Q: What is the target?

A: A Clostridium sequence listed as dihydroorotate dehydrogenase, possibly just one domain of it.

Q: Here are the starting sequences.

Target: MRVLIIGGDNLESILCKLHEKGFNNIEHISGRDGWNKKTNMLVKSQKVDLVIVLVDFINHCVVKNTKERLKKSNIRAIFSKRSWVHLESHLNNFCAVRNA

Binder, a 79-residue minibinder: NEAEEINVAAFFSNFFFNGSDEMLERIRKALSKRERKIFDRLYEIFDEYFSEDEFLKLYRKHRRRVLRVRREILRVLNQ

This is the structural model for those sequences.
């Protein structure tokens, strides 16, 4: 599974936790500049299976634009706070819905 | 408790973002009038505003109805 993480600045412990959950192919970008050419290329050219948007450090208008872009691209996404408690809850719910 | 609140919020966030329009309408039609009002408010919170504070306000005031909406969503998804 190929995962793109947008935002969150420093991911240190989150990357370790994601690796333990079996997410081994992770790309990370800032997202502060919104949806740009690099973001579009990663989503479309690299066949991303899941986008995780960490909203703590991203302006609300940028988050809204990112949400709209992801919906238009039909890419499954999670919008979460950076903390592992929040992200793990989103991942558990995502896996349940996807398998249904 | 806070862990429950986080889990319920994550459920609706994932459901509203990743659910098809067809699935959302199917769920909405299966809900009672009171449940539908809660469903529509949740949709606004998670799809348009992305506000955890607004979710917590709604959940703490209408916990039973929010949980019934989640239960109905799960029932329809399992059909």
């Amino acid at each position: 599974m190929r995962v793109l993480i947008i935002g969150g600045d420093n991911l240190e412990s989150i990357l370790c936790k994601l690796h333990e959950k079996g997410f081994n192919n992770i790309e990370h970008i800032s997202g502060r500049d919104g949806w740009n050419k690099k973001t579009n290329m990663l989503v479309k050219s690299q066949k991303v299976d899941l986008v995780i948007v960490l909203v703590d450090f991203i302006n609300h208008c940028v988050v809204k634009n990112t949400k709209e872009r992801l919906k238009k691209s039909n890419i499954r996404a999670i919008f979460s706070k950076r903390s592992w408690v929040h992200l793990e809850s989103h991942l558990n719910n995502f896996c349940a819905v996807r398998n249904a | 408790n806070e862990a429950e609140e986080i889990n319920v919020a994550a459920f609706f966030s994932n459901f509203f973002f990743n659910g098809s329009d067809e699935m959302l309408e199917r769920i909405r039609k299966a809900l009672s009038k009171r449940e539908r009002k809660i469903f529509d408010r949740l949709y606004e919170i998670f799809d348009e505003y992305f506000s955890e504070d607004e979710f917590l306000k709604l959940y703490r005031k209408h916990r039973r109805r929010v949980l019934r909406v989640r239960r109905e969503i799960l029932r329809v998804l399992n059909q």

Where do they meet?

A: The site spans target helices carrying Lys67, Lys71, His86, His90 and Asn93, and a strand carrying Ala77 and Phe79. All structures and effects on binding here are computed, not measured. Each variant is compared with the template, the best design so far.

Q: F15V changes a residue in the binder's first helix with no steady target contact. Is it predicted to be neutral?

A: No, beneficial, and it becomes the template. Val15 makes no steady contact either, but binder Asn14 gains a hydrogen bond to the backbone of target Asn93, so the effect may be indirect.

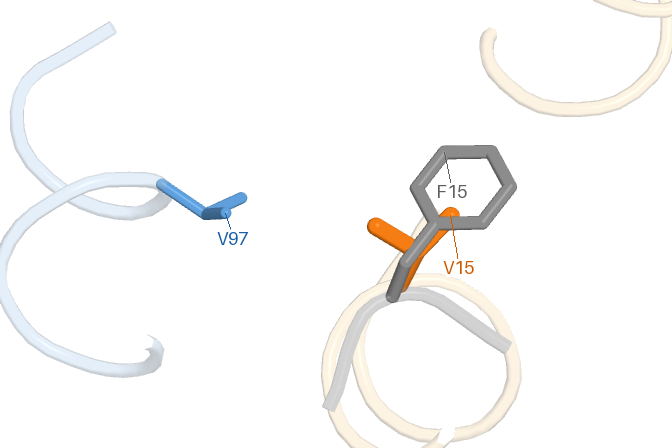
F15V near target Val97, with the old side chain gray, the new one orange and target residues blue. Each close-up shows one of several predicted models, with close polar atoms joined by dashes; some don't hold up in repeat predictions, and the text doesn't count them.

Q: N14A removes that Asn14 side chain, which also rests against target Asn93. Is the prediction beneficial, detrimental or neutral?

A: Neutral, so the template stays. Ala14 touches target Asn93 and Val97, and binder Asp47 gains a backbone hydrogen bond to target Lys67. These may offset the lost bond.

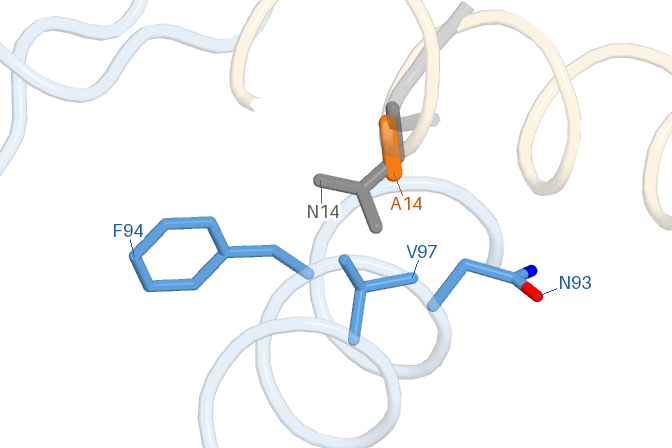
N14A with target Asn93, Phe94 and Val97.

Q: With N14F replacing the same asparagine, would the modelled complex be more or less stable?

A: Less stable. Phe14 reaches target Phe94 and Val97 but loses Asn93. The ring may be too bulky to sit where asparagine or alanine does.

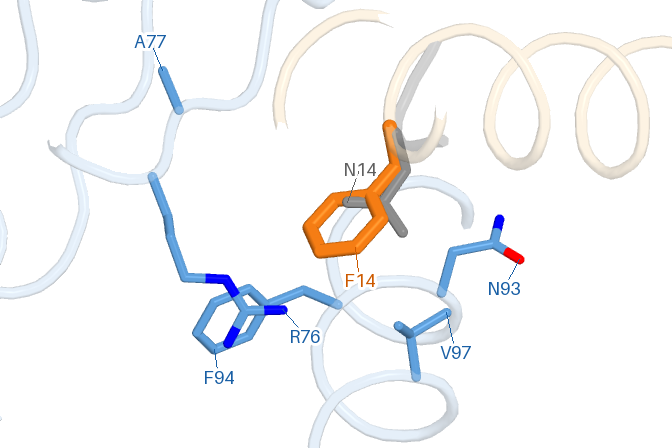
N14F with target Asn93, Phe94 and Val97.

Q: In N18K/F50L/L77I, binder Asn18 hydrogen-bonds to target Arg76 and the Ala77 backbone, Phe50 grazes target Lys67, and Leu77 grazes target Val97 and Ala100. Is this predicted to be neutral?

A: No, strongly detrimental, with no reliable docked arrangement. Lysine beside target Arg76 could bring charge repulsion, but the mutations cannot be judged separately.

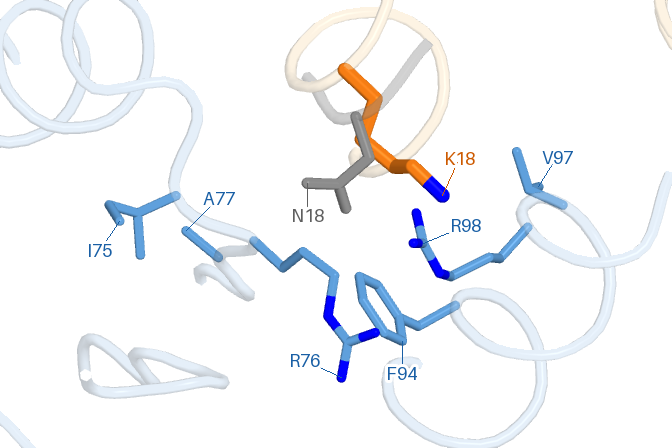
N18K with target Arg76 and Ala77.

Q: A10G/N14D/E48F changes Ala10, against target Ser89 and His90; Asn14, bonded to target Asn93; and Glu48, just brushing target Lys64. Which label does the prediction give?

A: Strongly detrimental, leaving the binder's placement uncertain. Glycine can loosen a helix, and aspartate cannot donate asparagine's hydrogen bond, though neither is isolated as the cause.

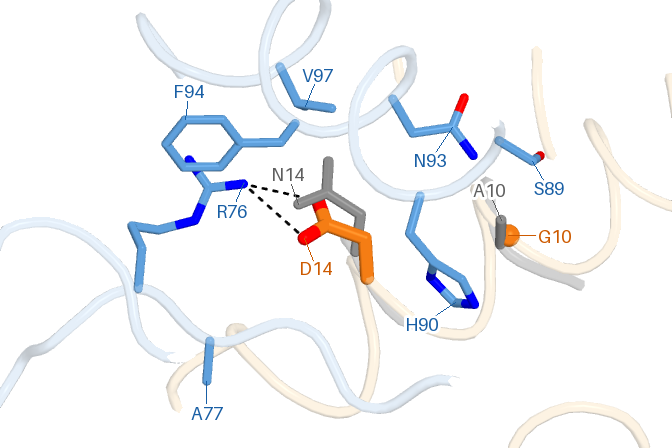
N14D and A10G with target Ser89, His90 and Asn93.

Q: F17N replaces a ring nestled among target Lys67, Leu70, Lys71, Ala77 and Phe79. Is the expected complex more or less stable?

A: Less stable. Asn17 hydrogen-bonds to Lys67 and still touches Phe79, but loses Leu70, Lys71 and Ala77. A small polar group probably cannot replace so much nonpolar contact.

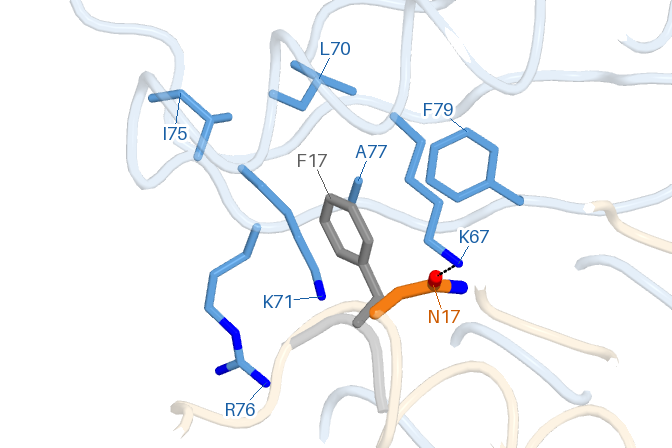
F17N with target Lys67, Leu70, Lys71, Ala77 and Phe79.

Q: A10Q/E52L changes Ala10, against target Ser89 and His90, and Glu52, which forms a salt bridge with target Lys81 and a hydrogen bond with His86. Is it neutral for predicted binding?

A: No, strongly detrimental, and no convincing complex emerges. Glutamine may crowd the target helix, while leucine cannot make glutamate's polar bonds. Either could be responsible.

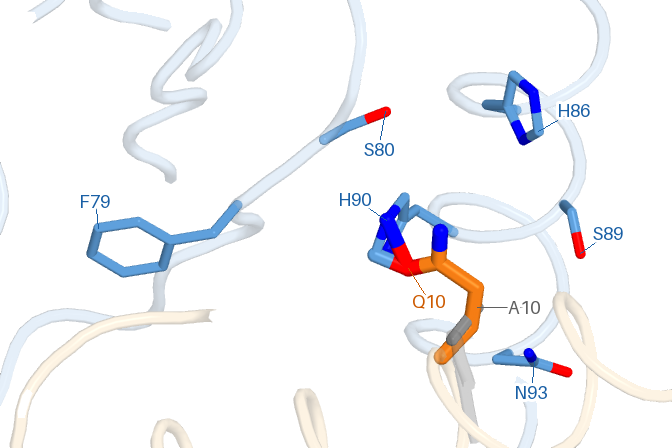
A10Q with target Ser89, His90 and Asn93.

Q: E52V alone replaces that partner of target Lys81 and His86. How is its predicted effect labelled?

A: Strongly detrimental, again without a dependable placement. This single mutation suggests that the carboxylate in the binder's fourth helix is an anchor, although valine's poor fit in helices could contribute.

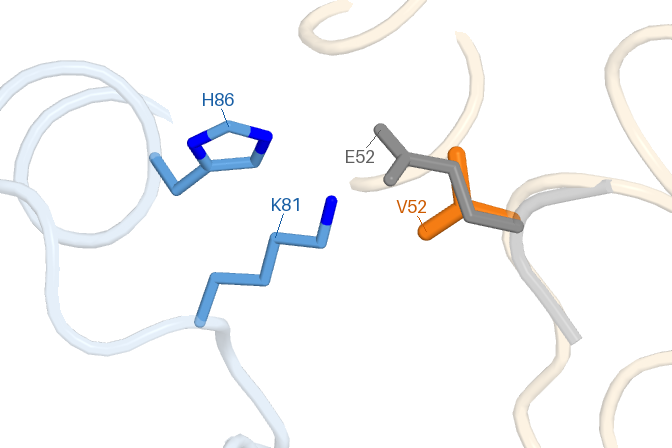
E52V, laid onto the earlier design's pose, with target Lys81 and His86.

Q: N14A/E44K/S51D removes Asn14's bond to target Asn93 and changes two residues without steady target contacts. More or less stable in the model?

A: About equally stable, so the template stays. Ala14 touches target Asn93 and Val97, and binder Asn7 and Ala10 pick up contacts with Asn93. Lys44 and Asp51 stay off the target, which may be why they are tolerated.

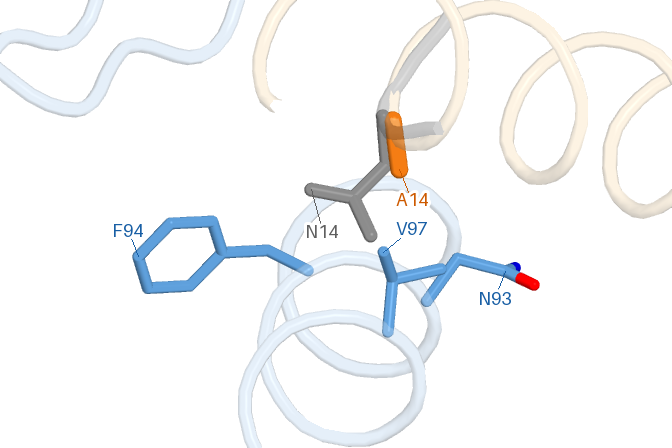
N14A with target Asn93, Phe94 and Val97.

Q: In E5D/R34E/F50E, Glu5 and Arg34 lack steady target contacts, and loop residue Phe50 only skims target Lys67. Is the prediction neutral?

A: No, beneficial, and this is the new template. Glu50 forms a salt bridge with target Lys67 and lies against Phe79, while binder Asn7 gains a hydrogen bond to target Asn93. Asp5 and Glu34 stay clear. Charge pairing plausibly helps, but no mutation is isolated.

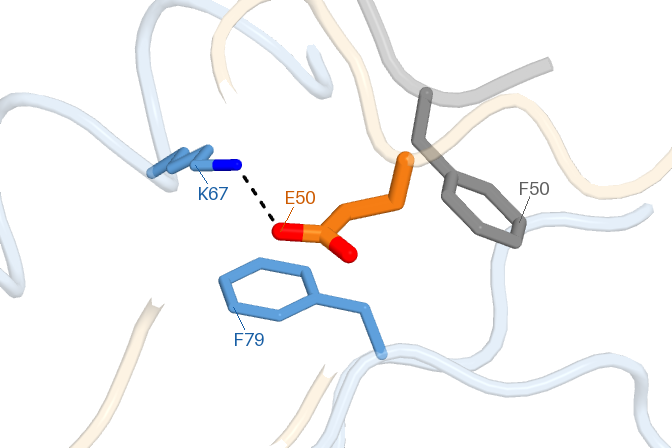
F50E with target Lys67 and Phe79.

Q: F17W/N18Y enlarges Phe17, in its pocket by target Leu70 and Phe79, and Asn18, which touches target Arg76 and bonds to the Ala77 backbone. What label is predicted?

A: Strongly detrimental, with no trustworthy binding geometry. The larger rings may overfill this region, and tyrosine lacks asparagine's amide. Their separate effects are unknown.

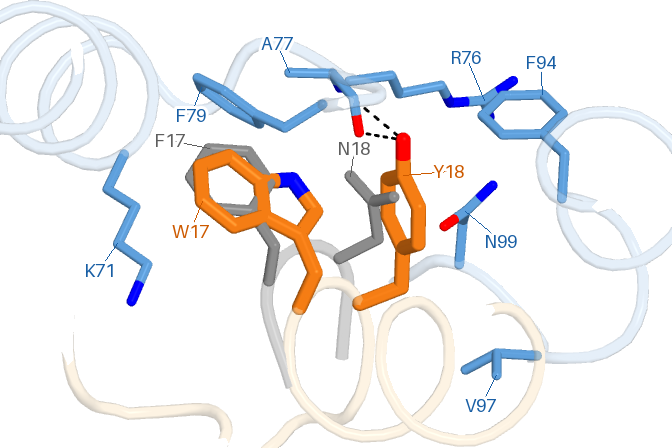
F17W and N18Y with target Lys71, Arg76, Ala77 and Phe79.

Q: In A9M/E48D/S51D, Ala9 and Ser51 have no steady target contact, and Glu48 brushes target Lys64. Would the computed complex be more or less stable?

A: More stable, and all three enter the template. Asp48 lightly touches target Lys64 and Lys67, while Met9 and Asp51 make no steady contact. The contacts do not explain the gain.

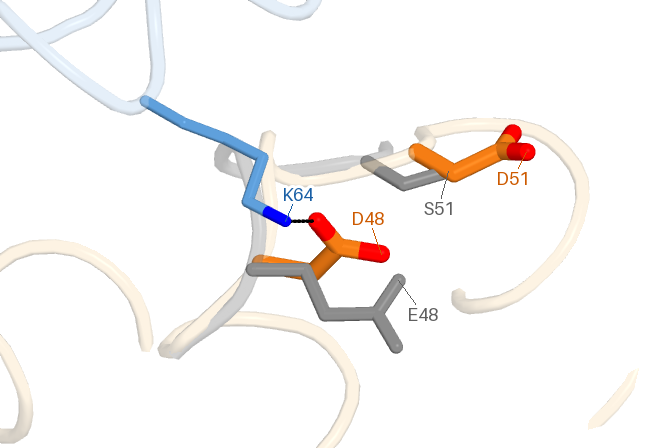
E48D and S51D with target Lys64.

Q: N7T/S13H changes Asn7, hydrogen-bonded to target Asn93, and Ser13, which skims target Phe79 and His90. Is it expected to be neutral?

A: No, strongly detrimental. His13 presses against Phe79 and His90 and bonds to the Phe79 backbone, but Thr7 only grazes target Ser89. Binder Phe17 and Gly19 lose backbone bonds to target Lys71, and Glu50 loses its salt bridge. The added bulk may shift the binder, or the lost Asn93 bond may matter.

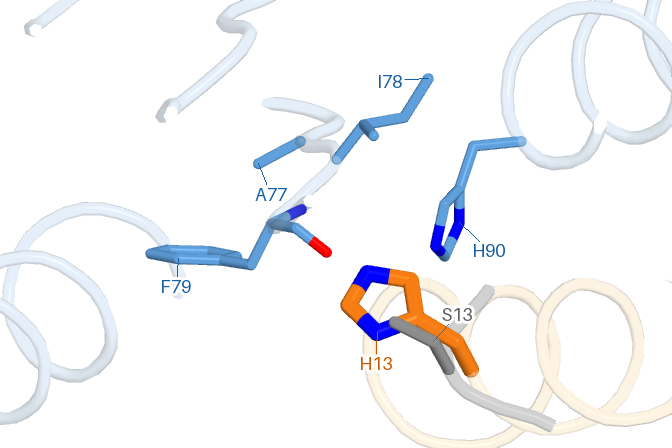
S13H with target Phe79 and His90.

Q: N14A on the current template again removes the bond to target Asn93's backbone. What is the predicted label?

A: Detrimental. Ala14 touches Asn93, as does binder Ala10, but does not reach target Val97. Binder Asn18 loses contacts with target Arg76 and Ala77, and Phe17 its backbone bond to target Lys71. Alanine's effect apparently depends on the surrounding sequence.

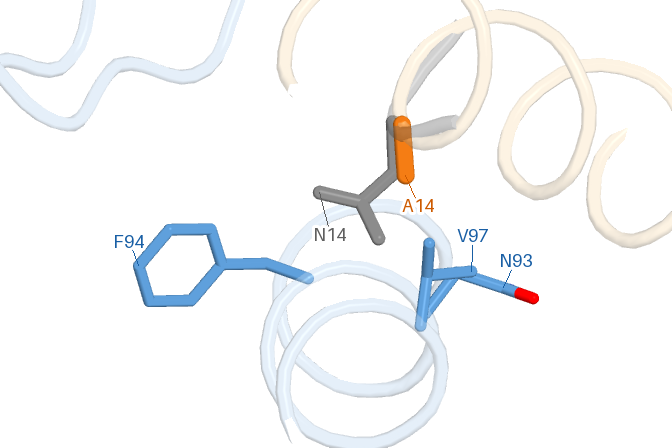
N14A with target Asn93, Phe94 and Val97.

Q: Y49E replaces a loop tyrosine resting on target His60 and Val63. Does modelled stability rise or fall?

A: It falls. Glu49 touches and hydrogen-bonds to His60 but loses Val63. This patch seems to prefer a broad ring to another negative charge.

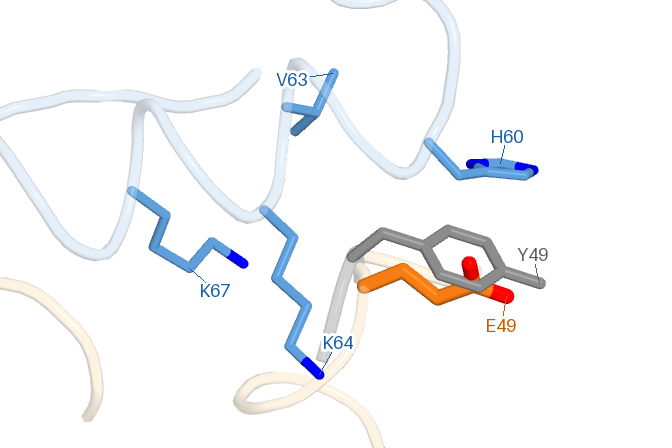
Y49E with target His60 and Val63.

Q: F16L/F17L/F46I changes Phe16, which grazes target Lys71; Phe17, in its pocket; and Phe46, whose backbone bonds to target Lys67. Is this neutral in the prediction?

A: No, detrimental. Leu16 has no steady contact, Leu17 misses target Leu70, and Ile46 keeps the backbone bond. Binder Asp47 gains a salt bridge to target Lys71, but Phe17's and Gly19's backbone bonds to that lysine go. An underfilled pocket would fit with F17N, though it is not isolated here.

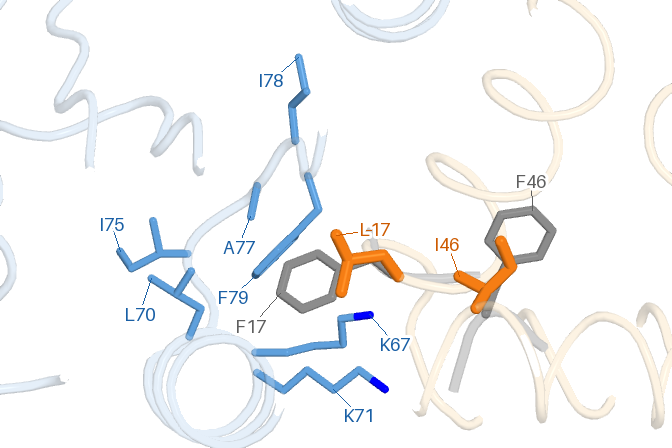
F17L and F46I with target Lys67, Leu70, Lys71 and Phe79.

Q: N14A/G19L changes Asn14, bonded to target Asn93, and loop residue Gly19, whose backbone bonds to target Lys71. Which label is predicted?

A: Beneficial, and it becomes the template. Leu19 trades the Lys71 bond for contact with target Val97, and Ala14 touches Asn93 and Val97. Binder Ala10 and Asn18 gain contacts with target Asn93 and Phe94, respectively. Since N14A alone hurts this same template, Leu19 appears to make the difference, probably through nonpolar contact, though it is untested beside Asn14.

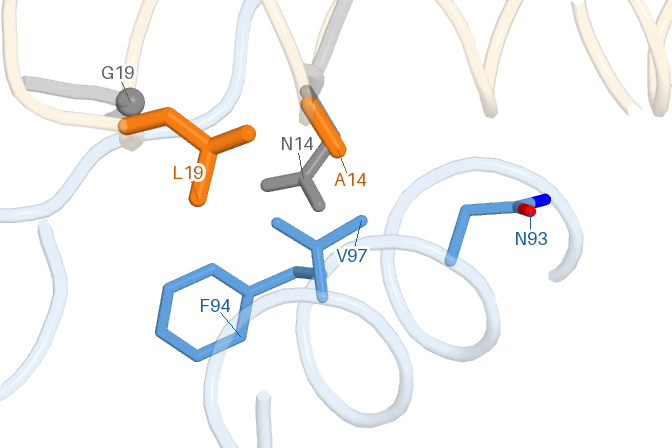
N14A and G19L with target Asn93, Phe94 and Val97.

Q: Which design is best overall?

A: That last variant, predicted to bind far better than the start, with a confidently modelled interface. It carries E5D/A9M/N14A/F15V/G19L/R34E/E48D/F50E/S51D.

Final sequence: NEAEDINVMAFFSAVFFNLSDEMLERIRKALSKEERKIFDRLYEIFDDYEDEDEFLKLYRKHRRRVLRVRREILRVLNQ

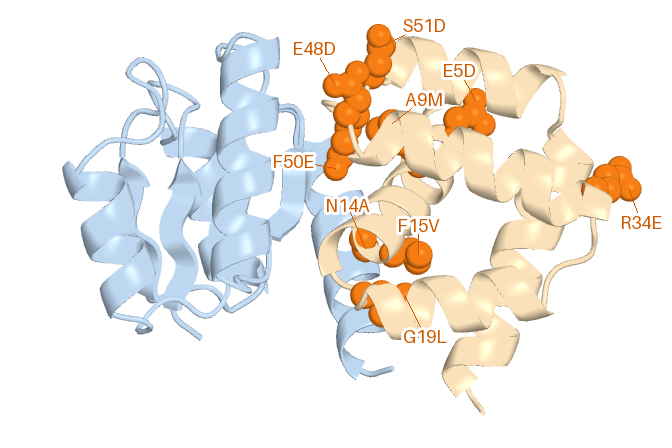
The final complex, with the target pale blue, the binder pale orange and side chains that differ from the start as orange spheres.

Q: What does this target want from a binder?

A: The predictions favor Phe17 in the pocket around target Leu70, Ala77 and Phe79, Tyr49 against target His60 and Val63, and Glu52 paired with target Lys81 and His86. Each loses ground when replaced alone.

Evidence from combined mutations supports Glu50 and Asp48, which end up in salt bridges with target Lys67 and Lys64, and Ala14 together with Leu19 against target Val97. It also favors keeping Asn7 bonded to target Asn93, Asn18 bonded along target Arg76 and Ala77, and small side chains at binder positions 10 and 13.

The predictions argue against a nonpolar residue at binder position 52, a bulky ring at 14, and trading the rings at 17 or 49 for polar groups, even when that adds a hydrogen bond.